Recognition of an HPr family phosphocarrier protein by a helical minibinder

A leucine just past a loop serine, at the start of a helix, marks the binding site on this HPr family phosphocarrier protein from Eubacteriales. Three helices of a 91-residue minibinder converge on it. Every structure and every effect on binding described here is computed, not measured.

Target sequence: MIKVPVNFKRTEDAVEFVKIANEYPFQMDLASGSRIVDAKSLLGTIAISQAEGLSLRIYSNPSPSTEQLLNAMQNYL

Starting binder: SSSKYKKKLRKIAKELKKKAGKSGIALFYIADFEHAVDRLPQSKHPKKIFNLLLKLAKVILKIADKGGKDNEEILQEGAEIFQKTLDVIAQ

In silico complex, binder last:
């Protein structure tokens, strides 16, 4: 499992983030404390986007594909 | 029966897709709507979820009606309704 911090400044950031997340086959969650949402859900991502300590969880071992994903979404990490 | 709610909401989802056209935001909202519809029959509170999803459909229509252009307030309204729906599903 890969875990990285996430920060959204605007709702439009969540839209682009979710678009990128949906281009990859990994299971991914956004988490803040006990709150967990599917990172591929736009409504769920918007709902958690203002939470403190927000992190992305990627349920995969590190690979070239996970590096590509993280690079694509680096503006929100 | 909760199957009646699910059938009605699936019909609404088809109409929402027609109105959404190529609006990416509306289409993502509809995908989340459909996932919640799938979870309705297993919920302890299917009528409450049904009513919340009717409200969400109205928000999706607002997004689709704007031709895919959205403002922060409308987007947040949808997210709030969806969070309440997920909370009820979890009960």
């Amino acid at each position: 499992m890969i875990k990285v911090p996430v920060n959204f400044k605007r709702t439009e950031d969540a839209v682009e983030f979710v678009k990128i997340a949906n281009e990859y086959p990994f299971q991914m969650d956004l988490a803040s404390g006990s709150r967990i949402v599917d990172a591929k859900s736009l409504l769920g991502t918007i709902a958690i986007s203002q939470a403190e300590g927000l992190s992305l969880r990627i349920y995969s071992n590190p690979s070239p594909s996970t590096e590509q994903l993280l690079n694509a979404m680096q503006n929100y990490l | 029966s909760s199957s009646k709610y699910k059938k009605k909401l699936r019909k609404i989802a088809k109409e929402l897709k027609k109105k959404a056209g190529k609006s990416g935001i509306a289409l993502f909202y509809i995908a989340d709507f459909e996932h919640a519809v799938d979870r309705l029959p297993q919920s302890k509170h299917p009528k409450k979820i049904f009513n919340l999803l009717l409200k969400l459909a109205k928000v999706i229509l607002k997004i689709a009606d704007k031709g895919g252009k959205d403002n922060e307030e409308i987007l947040q309204e949808g997210a709030e309704i969806f969070q309440k729906t997920l909370d009820v599903i979890a009960q």

That leucine is the target's L43, surrounded by binder residues Y29, D32, L56 and F82. Nearby, the binder also meets the target's S41, L42, G44, I46 and A47, while another target helix presents T11, E12, V15, V18 and K19. All mutations are in the binder, and each variant is built on, and compared with, the best design so far.

1. F82I, in helix 4, is predicted to be harmful. The phenylalanine lies against the target's L43 and G44, whereas the isoleucine variant cannot be placed on the target with confidence. Glycine leaves a flat patch on a helix, which a ring probably covers better than a shorter, branched side chain. F82 stays.

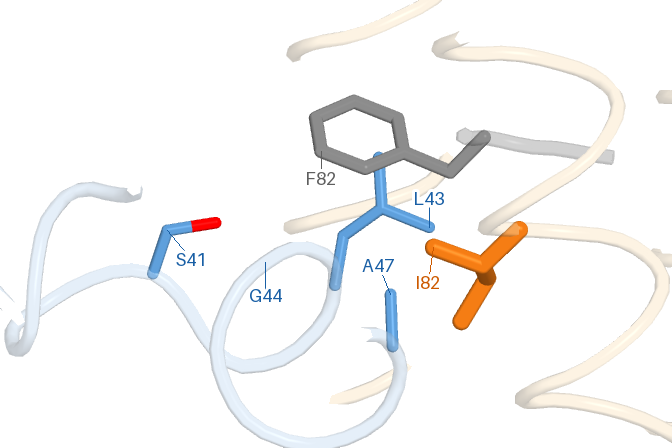
F82I beside target residues S41, L43, G44 and A47, with the old side chain in gray, the new one in orange and the target's residues in blue. Dashes in these pictures mark polar contacts in a single prediction; only those that persist from model to model count as bonds in the text.

2. G24K/D70F is predicted to be helpful. Neither original residue has a steady contact with the target. Now K24, in helix 2, rests against the target's K19, and F70, in a loop, against E12. Removing an aspartate near E12 may ease charge repulsion while the ring adds packing surface, though neither mutation is tested alone. Both are carried forward.

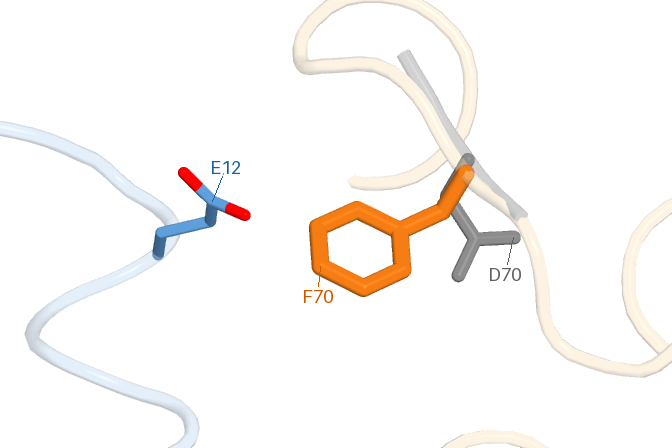
D70F with the target's E12.

3. For D32Q/F70H, the predicted effect is very harmful. D32, in helix 2, hydrogen-bonds to the target's S41 and to the backbone of L42 and L43, and F70 touches E12. The variant has no reliable binding geometry. A carboxylate suits the exposed backbone NH groups at the start of a helix, so its loss is a plausible cause, but F70H may contribute. Neither is kept.

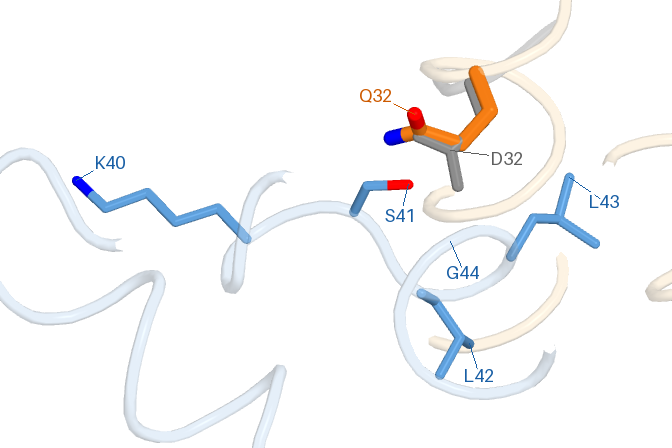
D32Q, laid onto the earlier design's pose, with target residues K40, S41, L42, L43 and G44.

4. E72R/A79I, both in helix 4, is predicted to be very harmful. E72 hydrogen-bonds to the target's T11, and A79 fits against I46 and A47. With the mutations, the binder's placement becomes uncertain. Isoleucine may crowd a space sized for a methyl group, or arginine may disrupt the bond to T11. The pair is dropped.

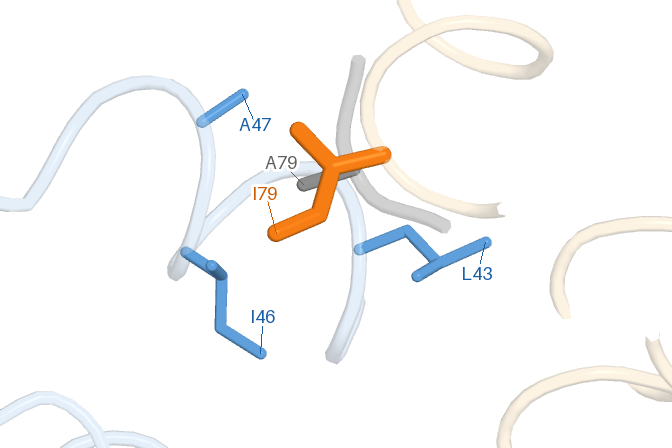
A79I with target residues L43, I46 and A47.

5. Together, F28Y/F82L are predicted to be strongly harmful. F28, in helix 2, lies among the target's V18, K19, N22 and L42, and F82 covers L43 and G44. No convincing complex emerges for the variant, which is set aside. Losing the ring at 82 echoes variant 1, although the new hydroxyl at 28 could carry its own cost.

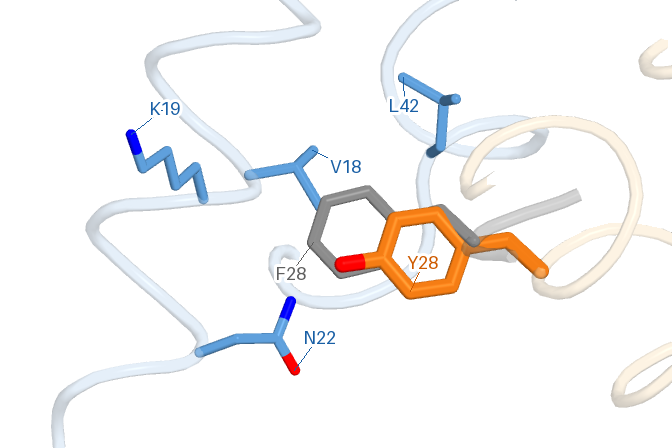
F28Y among target residues V18, K19, N22 and L42.

6. L56V, in helix 3, is predicted to be harmful. Leucine reaches the target's L43, but the shorter valine only grazes it. Elsewhere, binder L75 loses the target's T11 and F82 loses G44, while F70 gains T11 and V15 and Q83 gains A47. Looser packing around L43 appears to outweigh those gains, and L56 remains.

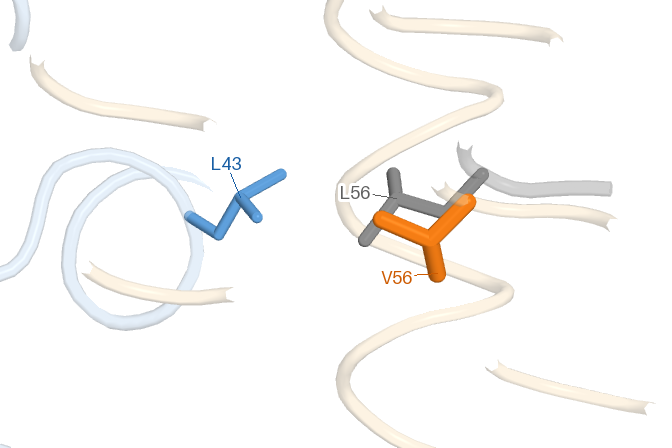
L56V with the target's L43.

7. The single mutation D32S is predicted to be very harmful. Aspartate's hydrogen bonds to the target's S41, L42 and L43 give way to a complex too uncertain to interpret. Serine can hydrogen-bond, but it probably lacks the reach and charge to cap this helix end. D32 is retained.

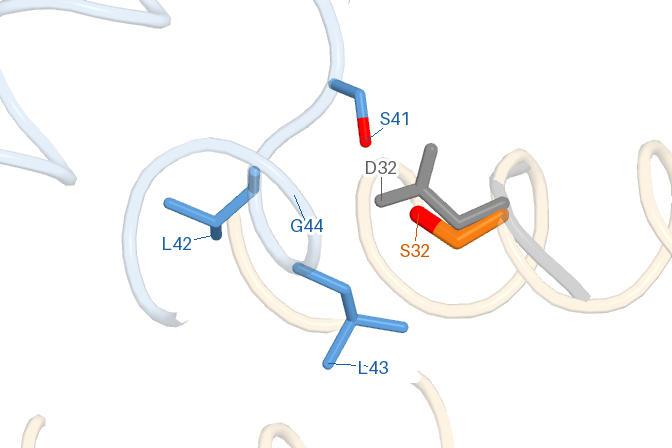
D32S, superimposed on the earlier design's pose, with target residues S41, L42, L43 and G44.

8. I63F, in helix 3, is predicted to be very helpful. Neither side chain makes steady contact with the target. Elsewhere, binder F70 gains the target's T11 and V15, L75 moves from T11 to I46, and Y29 loses L42 and I46. The larger residue may adjust how the binder's helices pack together, but the contacts do not explain the result, since some of the same shifts occur in variant 6. F63 is carried forward.

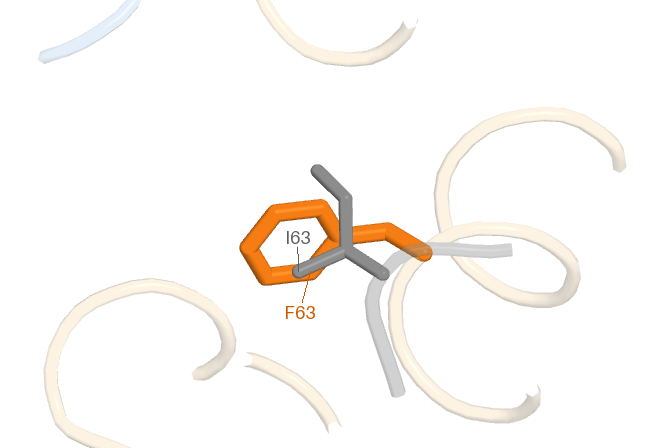
I63F, with no target residue close enough to be drawn.

9. With F28L/Y29M, in helix 2, the predicted effect is very helpful. F28 touches the target's K19, N22 and L42, whereas L28 keeps only L42. M29 meets L43 as the tyrosine does, and binder Q83 gains a contact with A47. Trading two rings for smaller, more adaptable side chains may let the binder settle around the two target leucines. The credit cannot be divided, and both mutations join the best design so far.

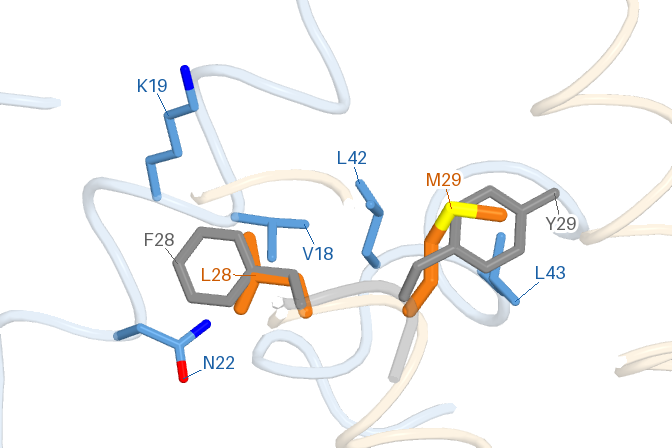
F28L/Y29M with target residues V18, K19, N22, L42 and L43.

10. L28R is predicted to be harmless, with no clear benefit. Arginine lies against the target's L42 just as leucine does, presumably using the nonpolar stem of its side chain. The position seems to tolerate a charge while that contact persists. L28 stays.

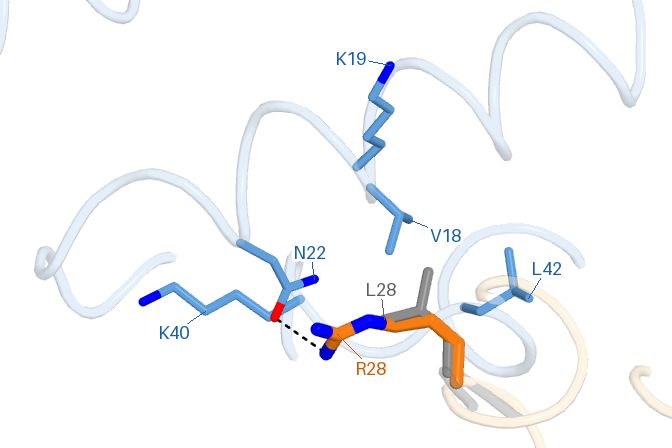
L28R with target residues V18, K19, N22, K40 and L42.

11. K24H/D32E is predicted to be very harmful. By this stage K24 has no steady target contact, and H24 merely brushes K19. E32 preserves the hydrogen bonds to the target's S41 and the backbone of L42 and L43, so the contacts offer no clear explanation. Fitting an extra methylene into the same arrangement may introduce strain, though an effect of histidine cannot be excluded. Neither mutation is kept.

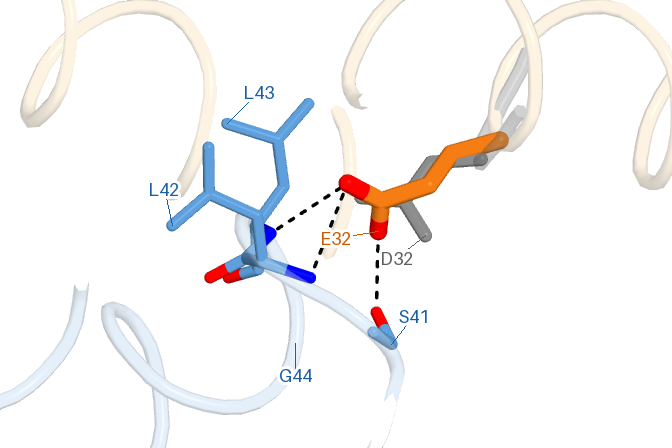
D32E with target residues S41, L42, L43 and G44.

12. In helix 4, G78W is predicted to be strongly harmful. Glycine scarcely meets the target's L43, while tryptophan presses on both L42 and L43. However, binder M29 and L56 both lose L43, and E72 loses its hydrogen bond to T11. The bulky ring probably acts as a wedge, making its own contacts at the expense of others. G78 remains.

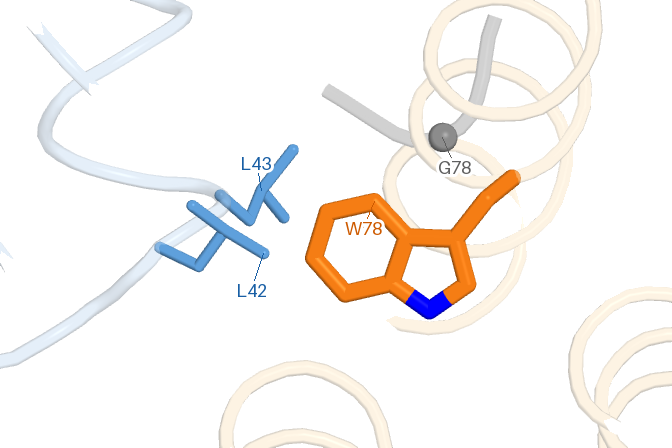
G78W with the target's L42 and L43.

13. E72D is neutral in the predictions. Glutamate hydrogen-bonds to the target's T11 and rests against it, but also sits near the like charge of E12. Aspartate keeps the hydrogen bond and loses both the packing and the close approach to E12, effects that may cancel. The design keeps E72.

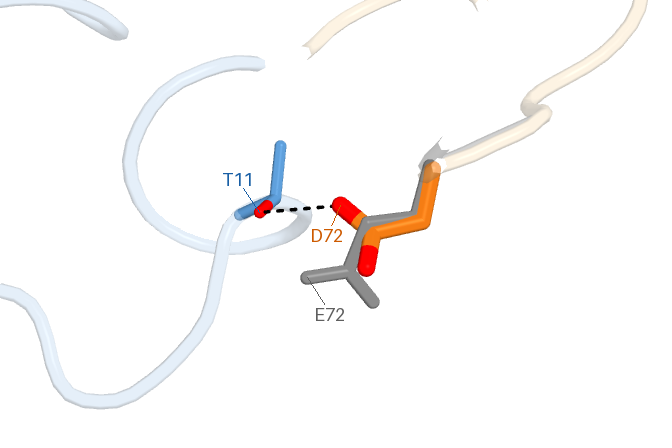
E72D with the target's T11.

14. D32I is predicted to be very harmful, and it leaves no dependable model of the complex. An isoleucine side chain cannot replace aspartate's hydrogen bonds to the target's S41 and the backbone of L42 and L43. Despite the neighboring leucines, this spot appears to need a polar partner, and D32 stays.

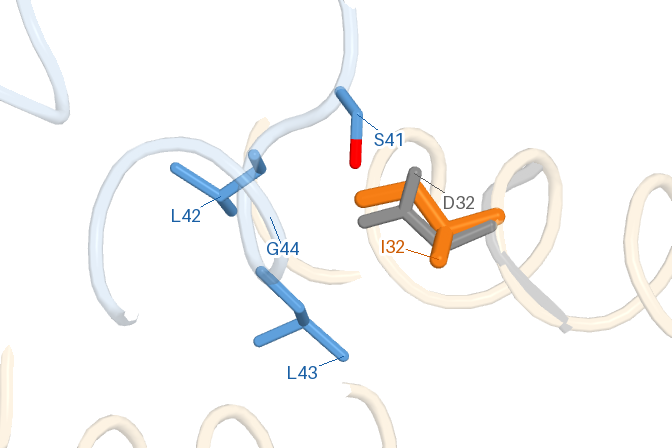
D32I, laid onto the earlier design's pose, with target residues S41, L42, L43 and G44.

15. F82Y is predicted to be harmless, leaving the design about level. Tyrosine covers the target's L43 and G44 as phenylalanine does. Set beside variants 1 and 5, this suggests that the flat ring matters and that a hydroxyl can be accommodated. F82 is retained.

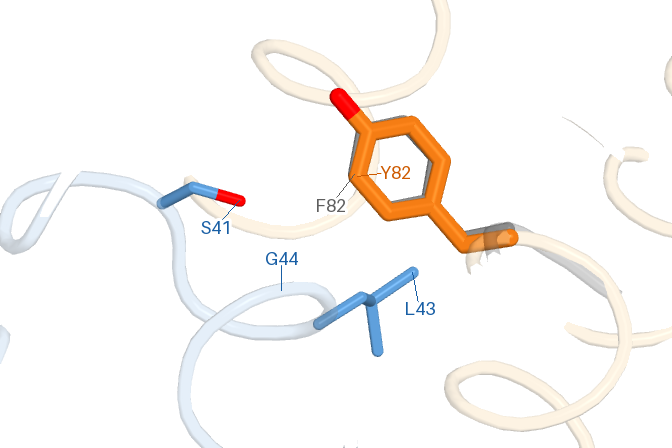
F82Y with target residues S41, L43 and G44.

16. The helix 4 pair G78Y/Q83L is predicted to be very harmful. L83 keeps glutamine's contact with the target's A47. Y78 bears on L43, which glycine only grazes, and binder L56 loses its hold on that leucine. The resemblance to variant 12 points to crowding at 78, although Q83L is not tested alone. Both are dropped.

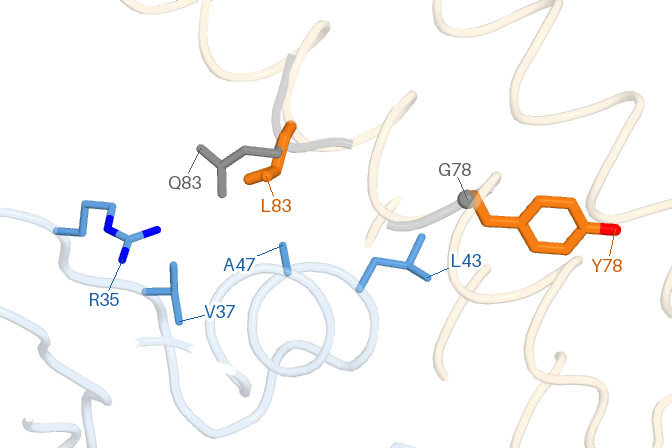
G78Y/Q83L with target residues R35, V37, L43 and A47.

The best design overall is variant 9, which carries G24K/F28L/Y29M/I63F/D70F. It is predicted to be far better than the starting binder, and its interface is modelled with confidence.

Final binder: SSSKYKKKLRKIAKELKKKAGKSKIALLMIADFEHAVDRLPQSKHPKKIFNLLLKLAKVILKFADKGGKFNEEILQEGAEIFQKTLDVIAQ

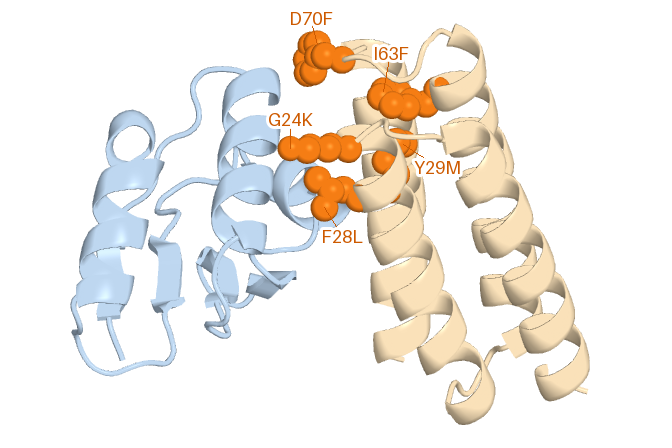
The final complex, with the target in pale blue, the binder in pale orange and the side chains that differ from the start as orange spheres.

Against this target, the predictions favor a precise polar anchor within a close-fitting nonpolar surface. The anchor is binder D32, facing the target's S41 and the backbone of L42 and L43. Around the target's L43, they favor leucine over valine at binder position 56, an aromatic ring at 82 and glycine at 78. Leucine and methionine at 28 and 29 are jointly preferred to the original aromatic pair, and arginine is tolerated at 28.

Toward the edge of the site, either acidic residue at binder position 72 supplies a hydrogen bond to the target's T11. Binder K24 and F70 are favored as a pair, and F63 is favored without steadily touching the target. The predictions argue against replacing D32, shortening L56, removing the ring at 82 or placing a large ring at 78, and against E72R/A79I in combination.